Client: An exposed tyrosine, between a hydrophobic patch and a charged strand, marks this site on the ferric uptake regulation protein from Pseudomonadota.

The target is MSNSITISKVKDLCKQRELNFTASRSTIMSVLIRLKSPKTAYEILEEVHKKDLSAKPATIYRALDFLCTNGFAHRIETDNTYLACDGQENPHVAQFLICLKCKQAIEFHSHQATTEISKRAKKEGFKITEEILEAKGFCQNCR

The starting 71-residue minibinder is SSEYLVRLFLESLENPEDARFAAEFFLGAFAKDPELRRKNGEAARKYLGRWERSGDARLRRNARKIRRILQ

Structure prediction before any mutation:
Amino acid sequence: MSNSITISKVKDLCKQRELNFTASRSTIMSVLIRLKSPKTAYEILEEVHKKDLSAKPATIYRALDFLCTNGFAHRIETDNTYLACDGQENPHVAQFLICLKCKQAIEFHSHQATTEISKRAKKEGFKITEEILEAKGFCQNCR
Amino acid sequence: SSEYLVRLFLESLENPEDARFAAEFFLGAFAKDPELRRKNGEAARKYLGRWERSGDARLRRNARKIRRILQ
């Protein structure tokens, strides 16, 4: 699908942004791209361990942090899970609809939702340091 | 084996800068596998007090979740 991020695209973006796309970062990104649903850091470690028994947890977690910080992956805060970005070249906060049955996550970017939260924070004199918009329910196939 | 990964991670916890990641690991592992939780919960529990008092909001949340799972 044209919306899926690929390793080739991530490599190109890292080159453009002068980011170091190390072997470990590439391995973790490949795992994320192959996942059928968002997975916890522990589950991702299990997948990596199938290929490399000596892989250190800290290396895996630093790779996840790199990928999330640079917009190639997203963390779903309510579930402590990770997934590959949907191919959009946007480091903005992603929003998610999460199916409680099949665990699929639908990524979306609502400018209106983001703007409304920001407007309310301004009115209250509130400094936003972290913005999370996640909703749980049932997808078309599970309802 | 999942037991090997848990042990390897416990041995790496001597680096205090890894606390955020350690909490996510324990939360994922203990939620998924009750036997790993039973065997390794006490080792993880000794970190929870410190983590629950951390300035890092995510670490505090995850530490509280881990304590609930271990009860």

Consultant: All structures and binding effects here are computed predictions, not laboratory observations. That tyrosine is the target's Tyr61, which the binder's second helix lies against.

Client: What does Y4W+L36Y do to the binder?

Consultant: It is predicted to destabilize the complex. Binder Trp4 reaches target Pro57, but Tyr36 loses leucine's faint contact with target Tyr42. Either substitution could be responsible.

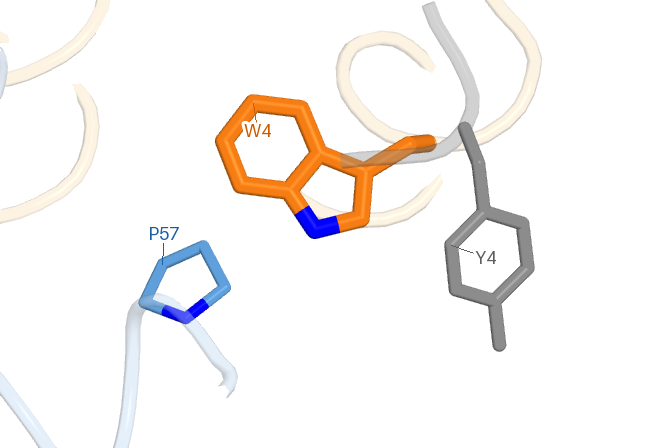
Y4W near target Pro57, with the old side chain gray, the new one orange and the target blue. In every panel, a dashed line is a polar contact in that particular model; the text counts only contacts that most of the models share.

Client: And L8M+G28L+L36K+R58K?

Consultant: Destabilization is predicted again. Binder Leu28 presses on target Tyr42, and Lys58 keeps arginine's salt bridge to target Glu77 but not its packing on Arg75. The binder shifts, and its Phe25 leaves target Tyr61.

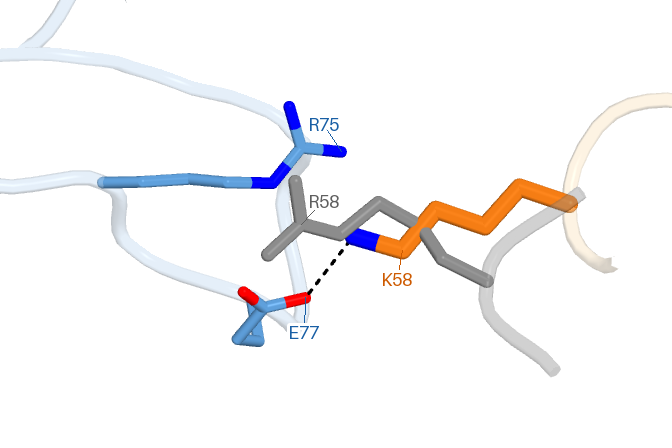
R58K with target Arg75 and Glu77.

Client: What about F21Q, in the second helix?

Consultant: This variant is predicted to stabilize the complex and becomes the reference, the design to beat. Phenylalanine lay against target Tyr61 and Asp65. Gln21 keeps the tyrosine contact and adds a backbone hydrogen bond, while binder Glu24 gains a hydrogen bond to the same tyrosine. A slimmer, polar neighbor may let Glu24 settle in.

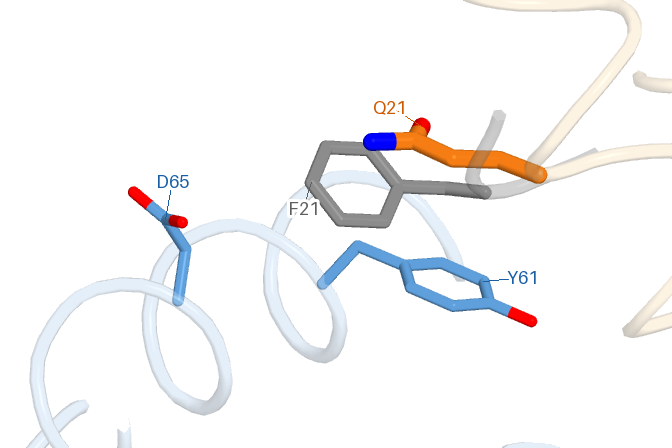
F21Q with target Tyr61 and Asp65.

Client: How does S1I+L5N+E24D+R61K fare?

Consultant: It is predicted to destabilize the complex severely, leaving no reliable binding arrangement. In the reference, binder Glu24 links target Tyr61, Arg75 and Tyr82. The shorter aspartate may not reach them, though the other substitutions could contribute.

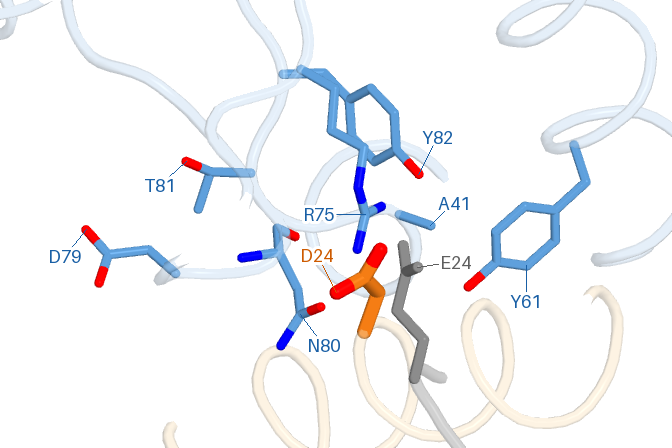
E24D overlaid on the earlier pose, near target Tyr61, Arg75 and Tyr82.

Client: And F25L, also in the second helix?

Consultant: Strong destabilization is predicted. The binder's phenylalanine spans target Ala41, Tyr42, Leu45, Pro57 and Tyr61, whereas leucine keeps only Tyr42. This patch seems to need a broad ring.

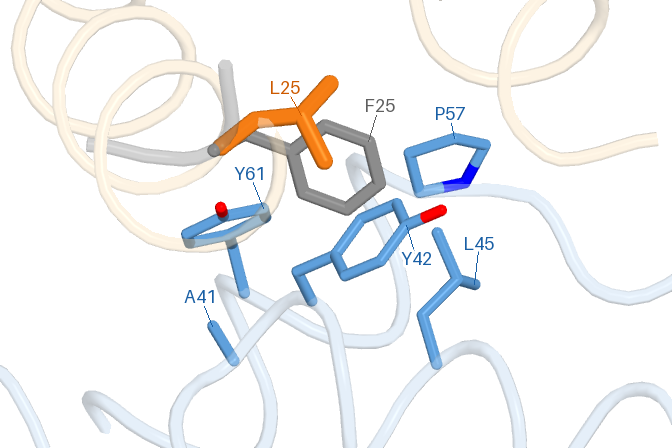
F25L among target Ala41, Tyr42, Leu45, Pro57 and Tyr61.

Client: What comes of K39M+K46P+N62D+K65R?

Consultant: The set is predicted to stabilize the complex, so it enters the reference. Binder Asp62 and Arg65 preserve hydrogen bonds to target Asn80 and the Thr78 backbone, while Met39 and Pro46 make no lasting contact. New hydrogen bonds join binder Asp33 to target Tyr42 and binder Arg61 to target Asn80. No single substitution can be credited.

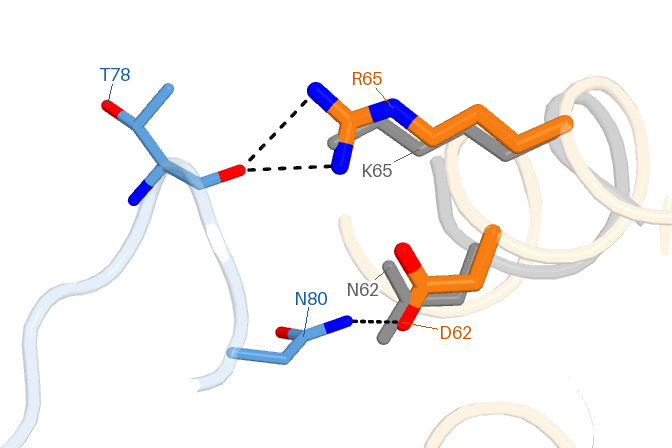
K65R and N62D with target Thr78 and Asn80.

Client: How about F25L+D33H?

Consultant: The prediction is a less stable complex. Binder Leu25 holds much of the patch but loses target Leu45. In the binder's loop, His33 hydrogen-bonds to target Glu46, where aspartate faced a like charge, yet this apparently cannot offset losing the ring.

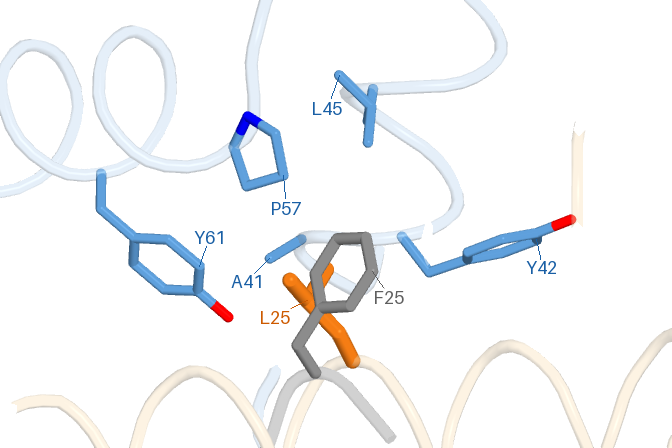
F25L beside target Tyr42, Leu45 and Tyr61.

Client: And L5R+Q21F+A29D+L48A?

Consultant: These are predicted to destabilize the complex greatly. The binder shifts, its Phe21 moving from target Tyr61 onto the patch that binder Phe25 covered. Binder Asp29 gains a hydrogen bond to target Thr40, but Glu24 loses its bond to target Tyr61. New contacts may be a poor trade for the old alignment.

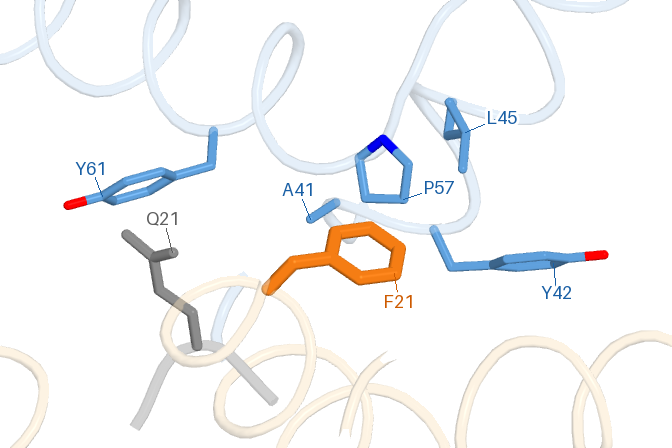
Q21F with target Ala41, Tyr42, Leu45, Pro57 and Tyr61.

Client: What does L5M do, in the first helix?

Consultant: Predicted stability is essentially unchanged, and the reference stands. Methionine rests against target Pro57, which leucine only grazed, to no evident benefit.

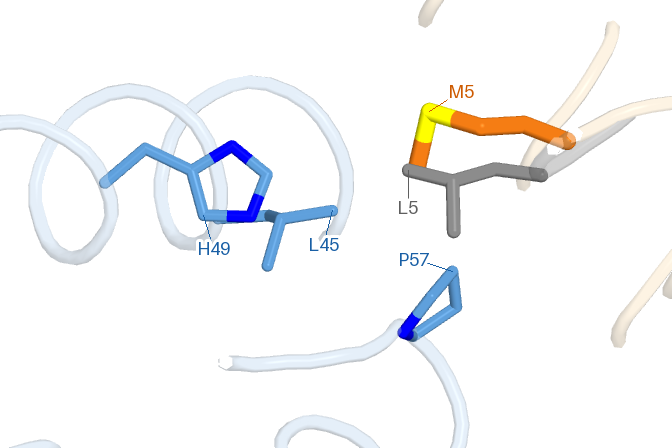
L5M near target Leu45, His49 and Pro57.

Client: How does S2W+Q21R+K32R+R61N compare?

Consultant: A large destabilization is predicted. Binder Arg21 gains a salt bridge to target Asp65, but Arg32 loses lysine's bridge to target Glu43. Binder Asn61 gives up arginine's bonds to target Glu77 and Asn80. These losses plausibly outweigh the gain.

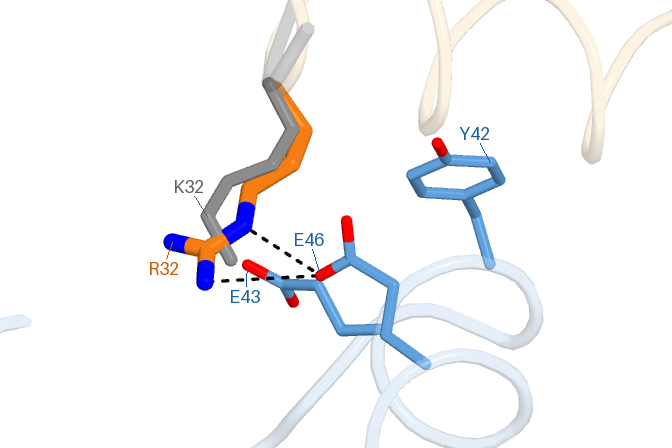
K32R with target Tyr42, Glu43 and Glu46.

Client: And L36M, in the third helix?

Consultant: It is predicted to leave stability about the same, and is not kept. Methionine merely brushes target Tyr42, where leucine packed, suggesting that this edge contact is forgiving.

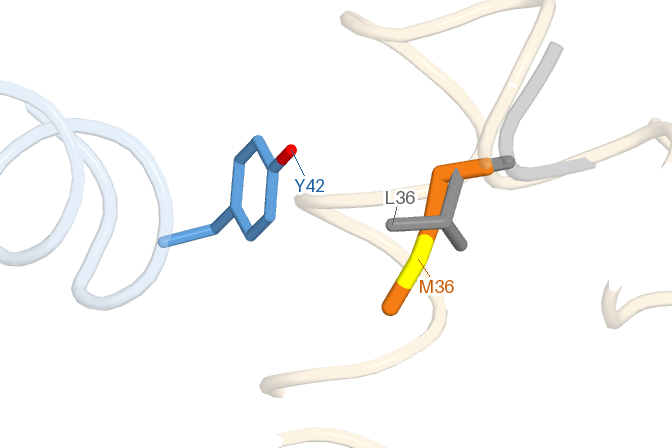
L36M beside target Tyr42.

Client: What about F25L alone on the current reference?

Consultant: It is predicted to destabilize the complex sharply, and no dependable pose emerges. This supports the need for the ring. It also suggests that D33H cushioned the earlier loss, although that substitution is untested alone.

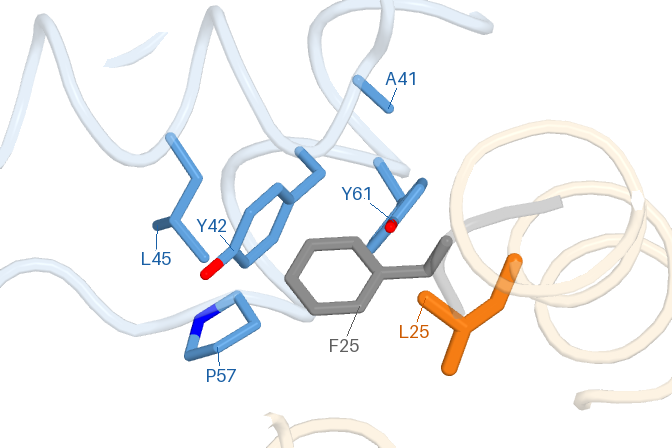
F25L with target Ala41, Tyr42, Leu45, Pro57 and Tyr61.

Client: And G28H, in the second helix?

Consultant: The complex is predicted to be strongly destabilized. Glycine sat close to target Thr40 and Tyr42. Histidine contacts target Thr40, Asn80 and the Asp79 backbone, but binder Glu24 stops packing on target Tyr82. Bulk here probably crowds the interface, which would also fit the earlier leucine variant.

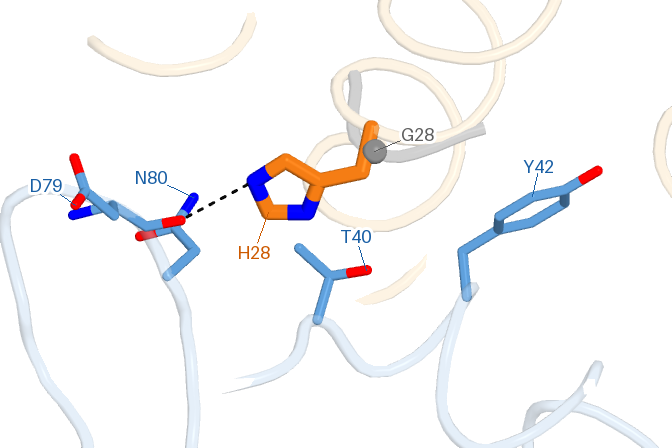
G28H among target Thr40, Tyr42, Asp79 and Asn80.

Client: What happens with L5M+F9L?

Consultant: The pair is predicted to stabilize the complex and is carried forward. Both positions lose contact with target Pro57, while binder Tyr4 gains target Leu45. Since L5M alone was neutral, F9L probably makes the difference, by itself or with methionine. The contacts do little to explain why.

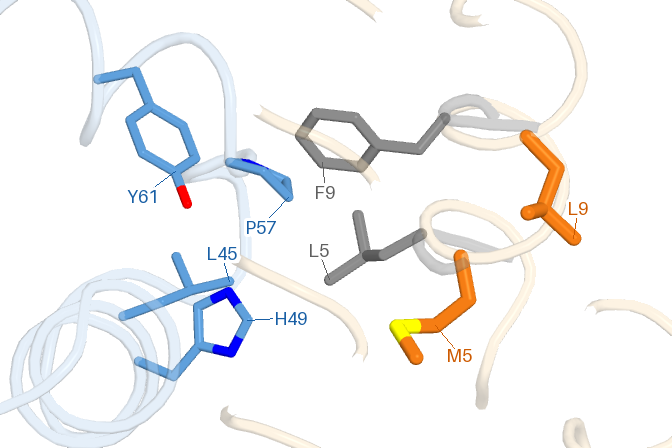
L5M and F9L near target Leu45, His49, Pro57 and Tyr61.

Client: How does R58E fare, in the fourth helix?

Consultant: Heavy destabilization is predicted. Glutamate pairs with target Arg75 but faces the like charge of target Glu77. The salt bridges to Glu77 from binder positions 58 and 61 both vanish, so that acid seems the more valuable partner.

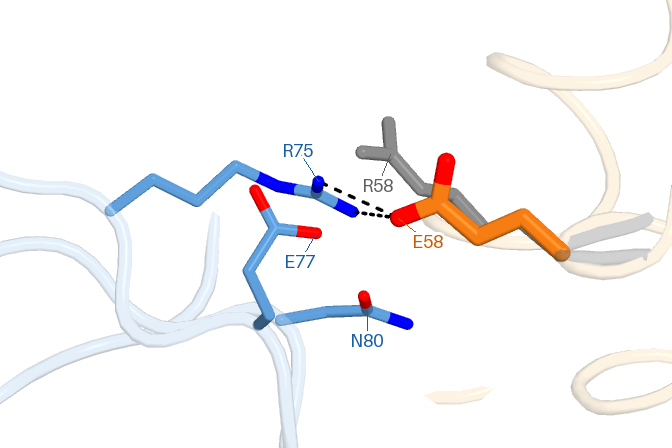
R58E with target Arg75, Glu77 and Asn80.

Client: And Q21R+D62I?

Consultant: This variant is predicted to destabilize the complex markedly. Binder Arg21 again pairs with target Asp65, but Ile62 cannot make aspartate's hydrogen bond to target Asn80. The binder moves, and its Glu24 leaves target Tyr61. Either substitution may be the cause.

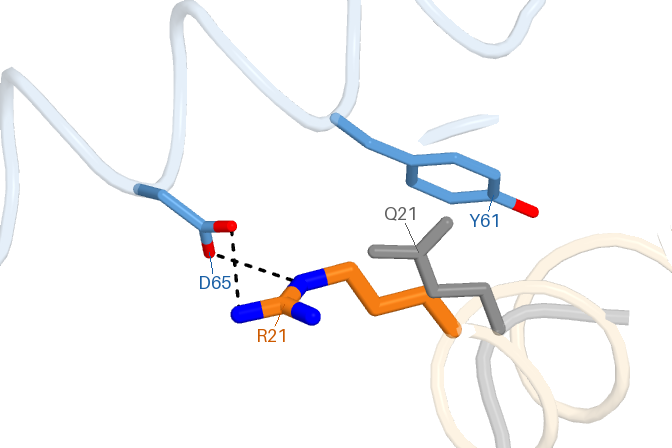
Q21R with target Tyr61 and Asp65.

Client: What about E24D+K32L+R58E+R65E?

Consultant: Severe destabilization is predicted, with no credible docked arrangement. The set shortens binder Glu24, removes the charge that paired with target Glu43 and Glu46, and adds acids near target Glu77. Their separate effects cannot be resolved.

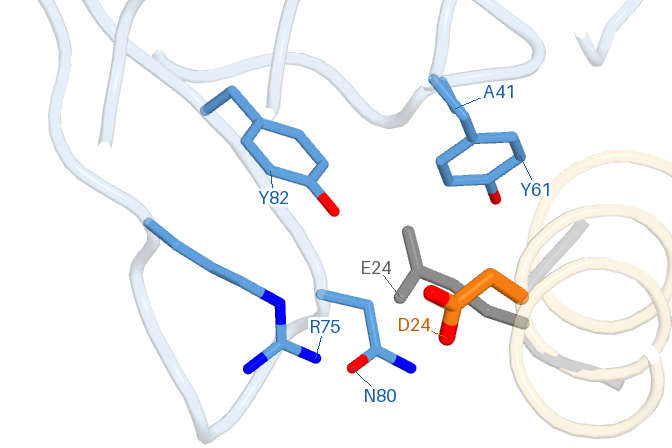
E24D overlaid on the earlier pose, near target Tyr61, Arg75 and Tyr82.

Client: Which design is best overall?

Consultant: The one carrying L5M+F9L+F21Q+K39M+K46P+N62D+K65R. It is predicted to form a far more stable complex than the start, with a confidently modelled interface.

Its sequence is SSEYMVRLLLESLENPEDARQAAEFFLGAFAKDPELRRMNGEAARPYLGRWERSGDARLRRDARRIRRILQ

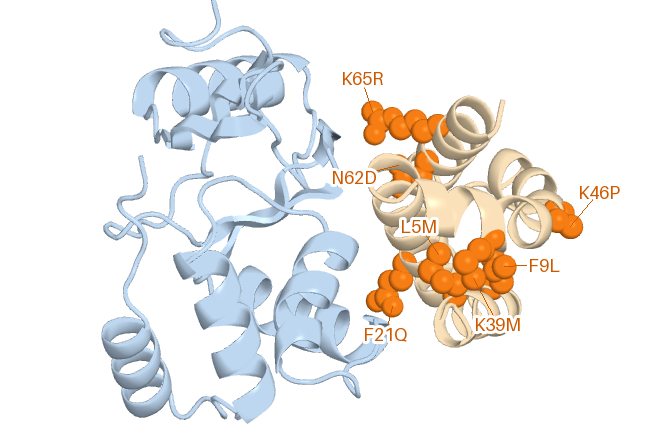
The final complex, with the target pale blue, the binder pale orange and the changed side chains as orange spheres.

Client: So what does this target want from a binder?

Consultant: The predictions favor an aromatic center ringed by polar contacts. Binder Phe25 covers the patch formed by target Ala41, Tyr42, Leu45, Pro57 and Tyr61. Beside it, glutamine suits binder position 21 better than phenylalanine, and glycine leaves room at 28. Full-length Glu24 reaches target Tyr61, Arg75 and Tyr82, although its replacement is only tested in combinations.

At the rim, the predictions favor positive side chains facing the target's acids: binder Lys32 toward Glu43 and Glu46, and binder Arg58 and Arg61 toward Glu77. A hydrogen-bonding residue at binder position 62 serves target Asn80. The changes most clearly worth avoiding are leucine at binder position 25, bulk at 28 and a negative charge at 58, even when they offer a new contact.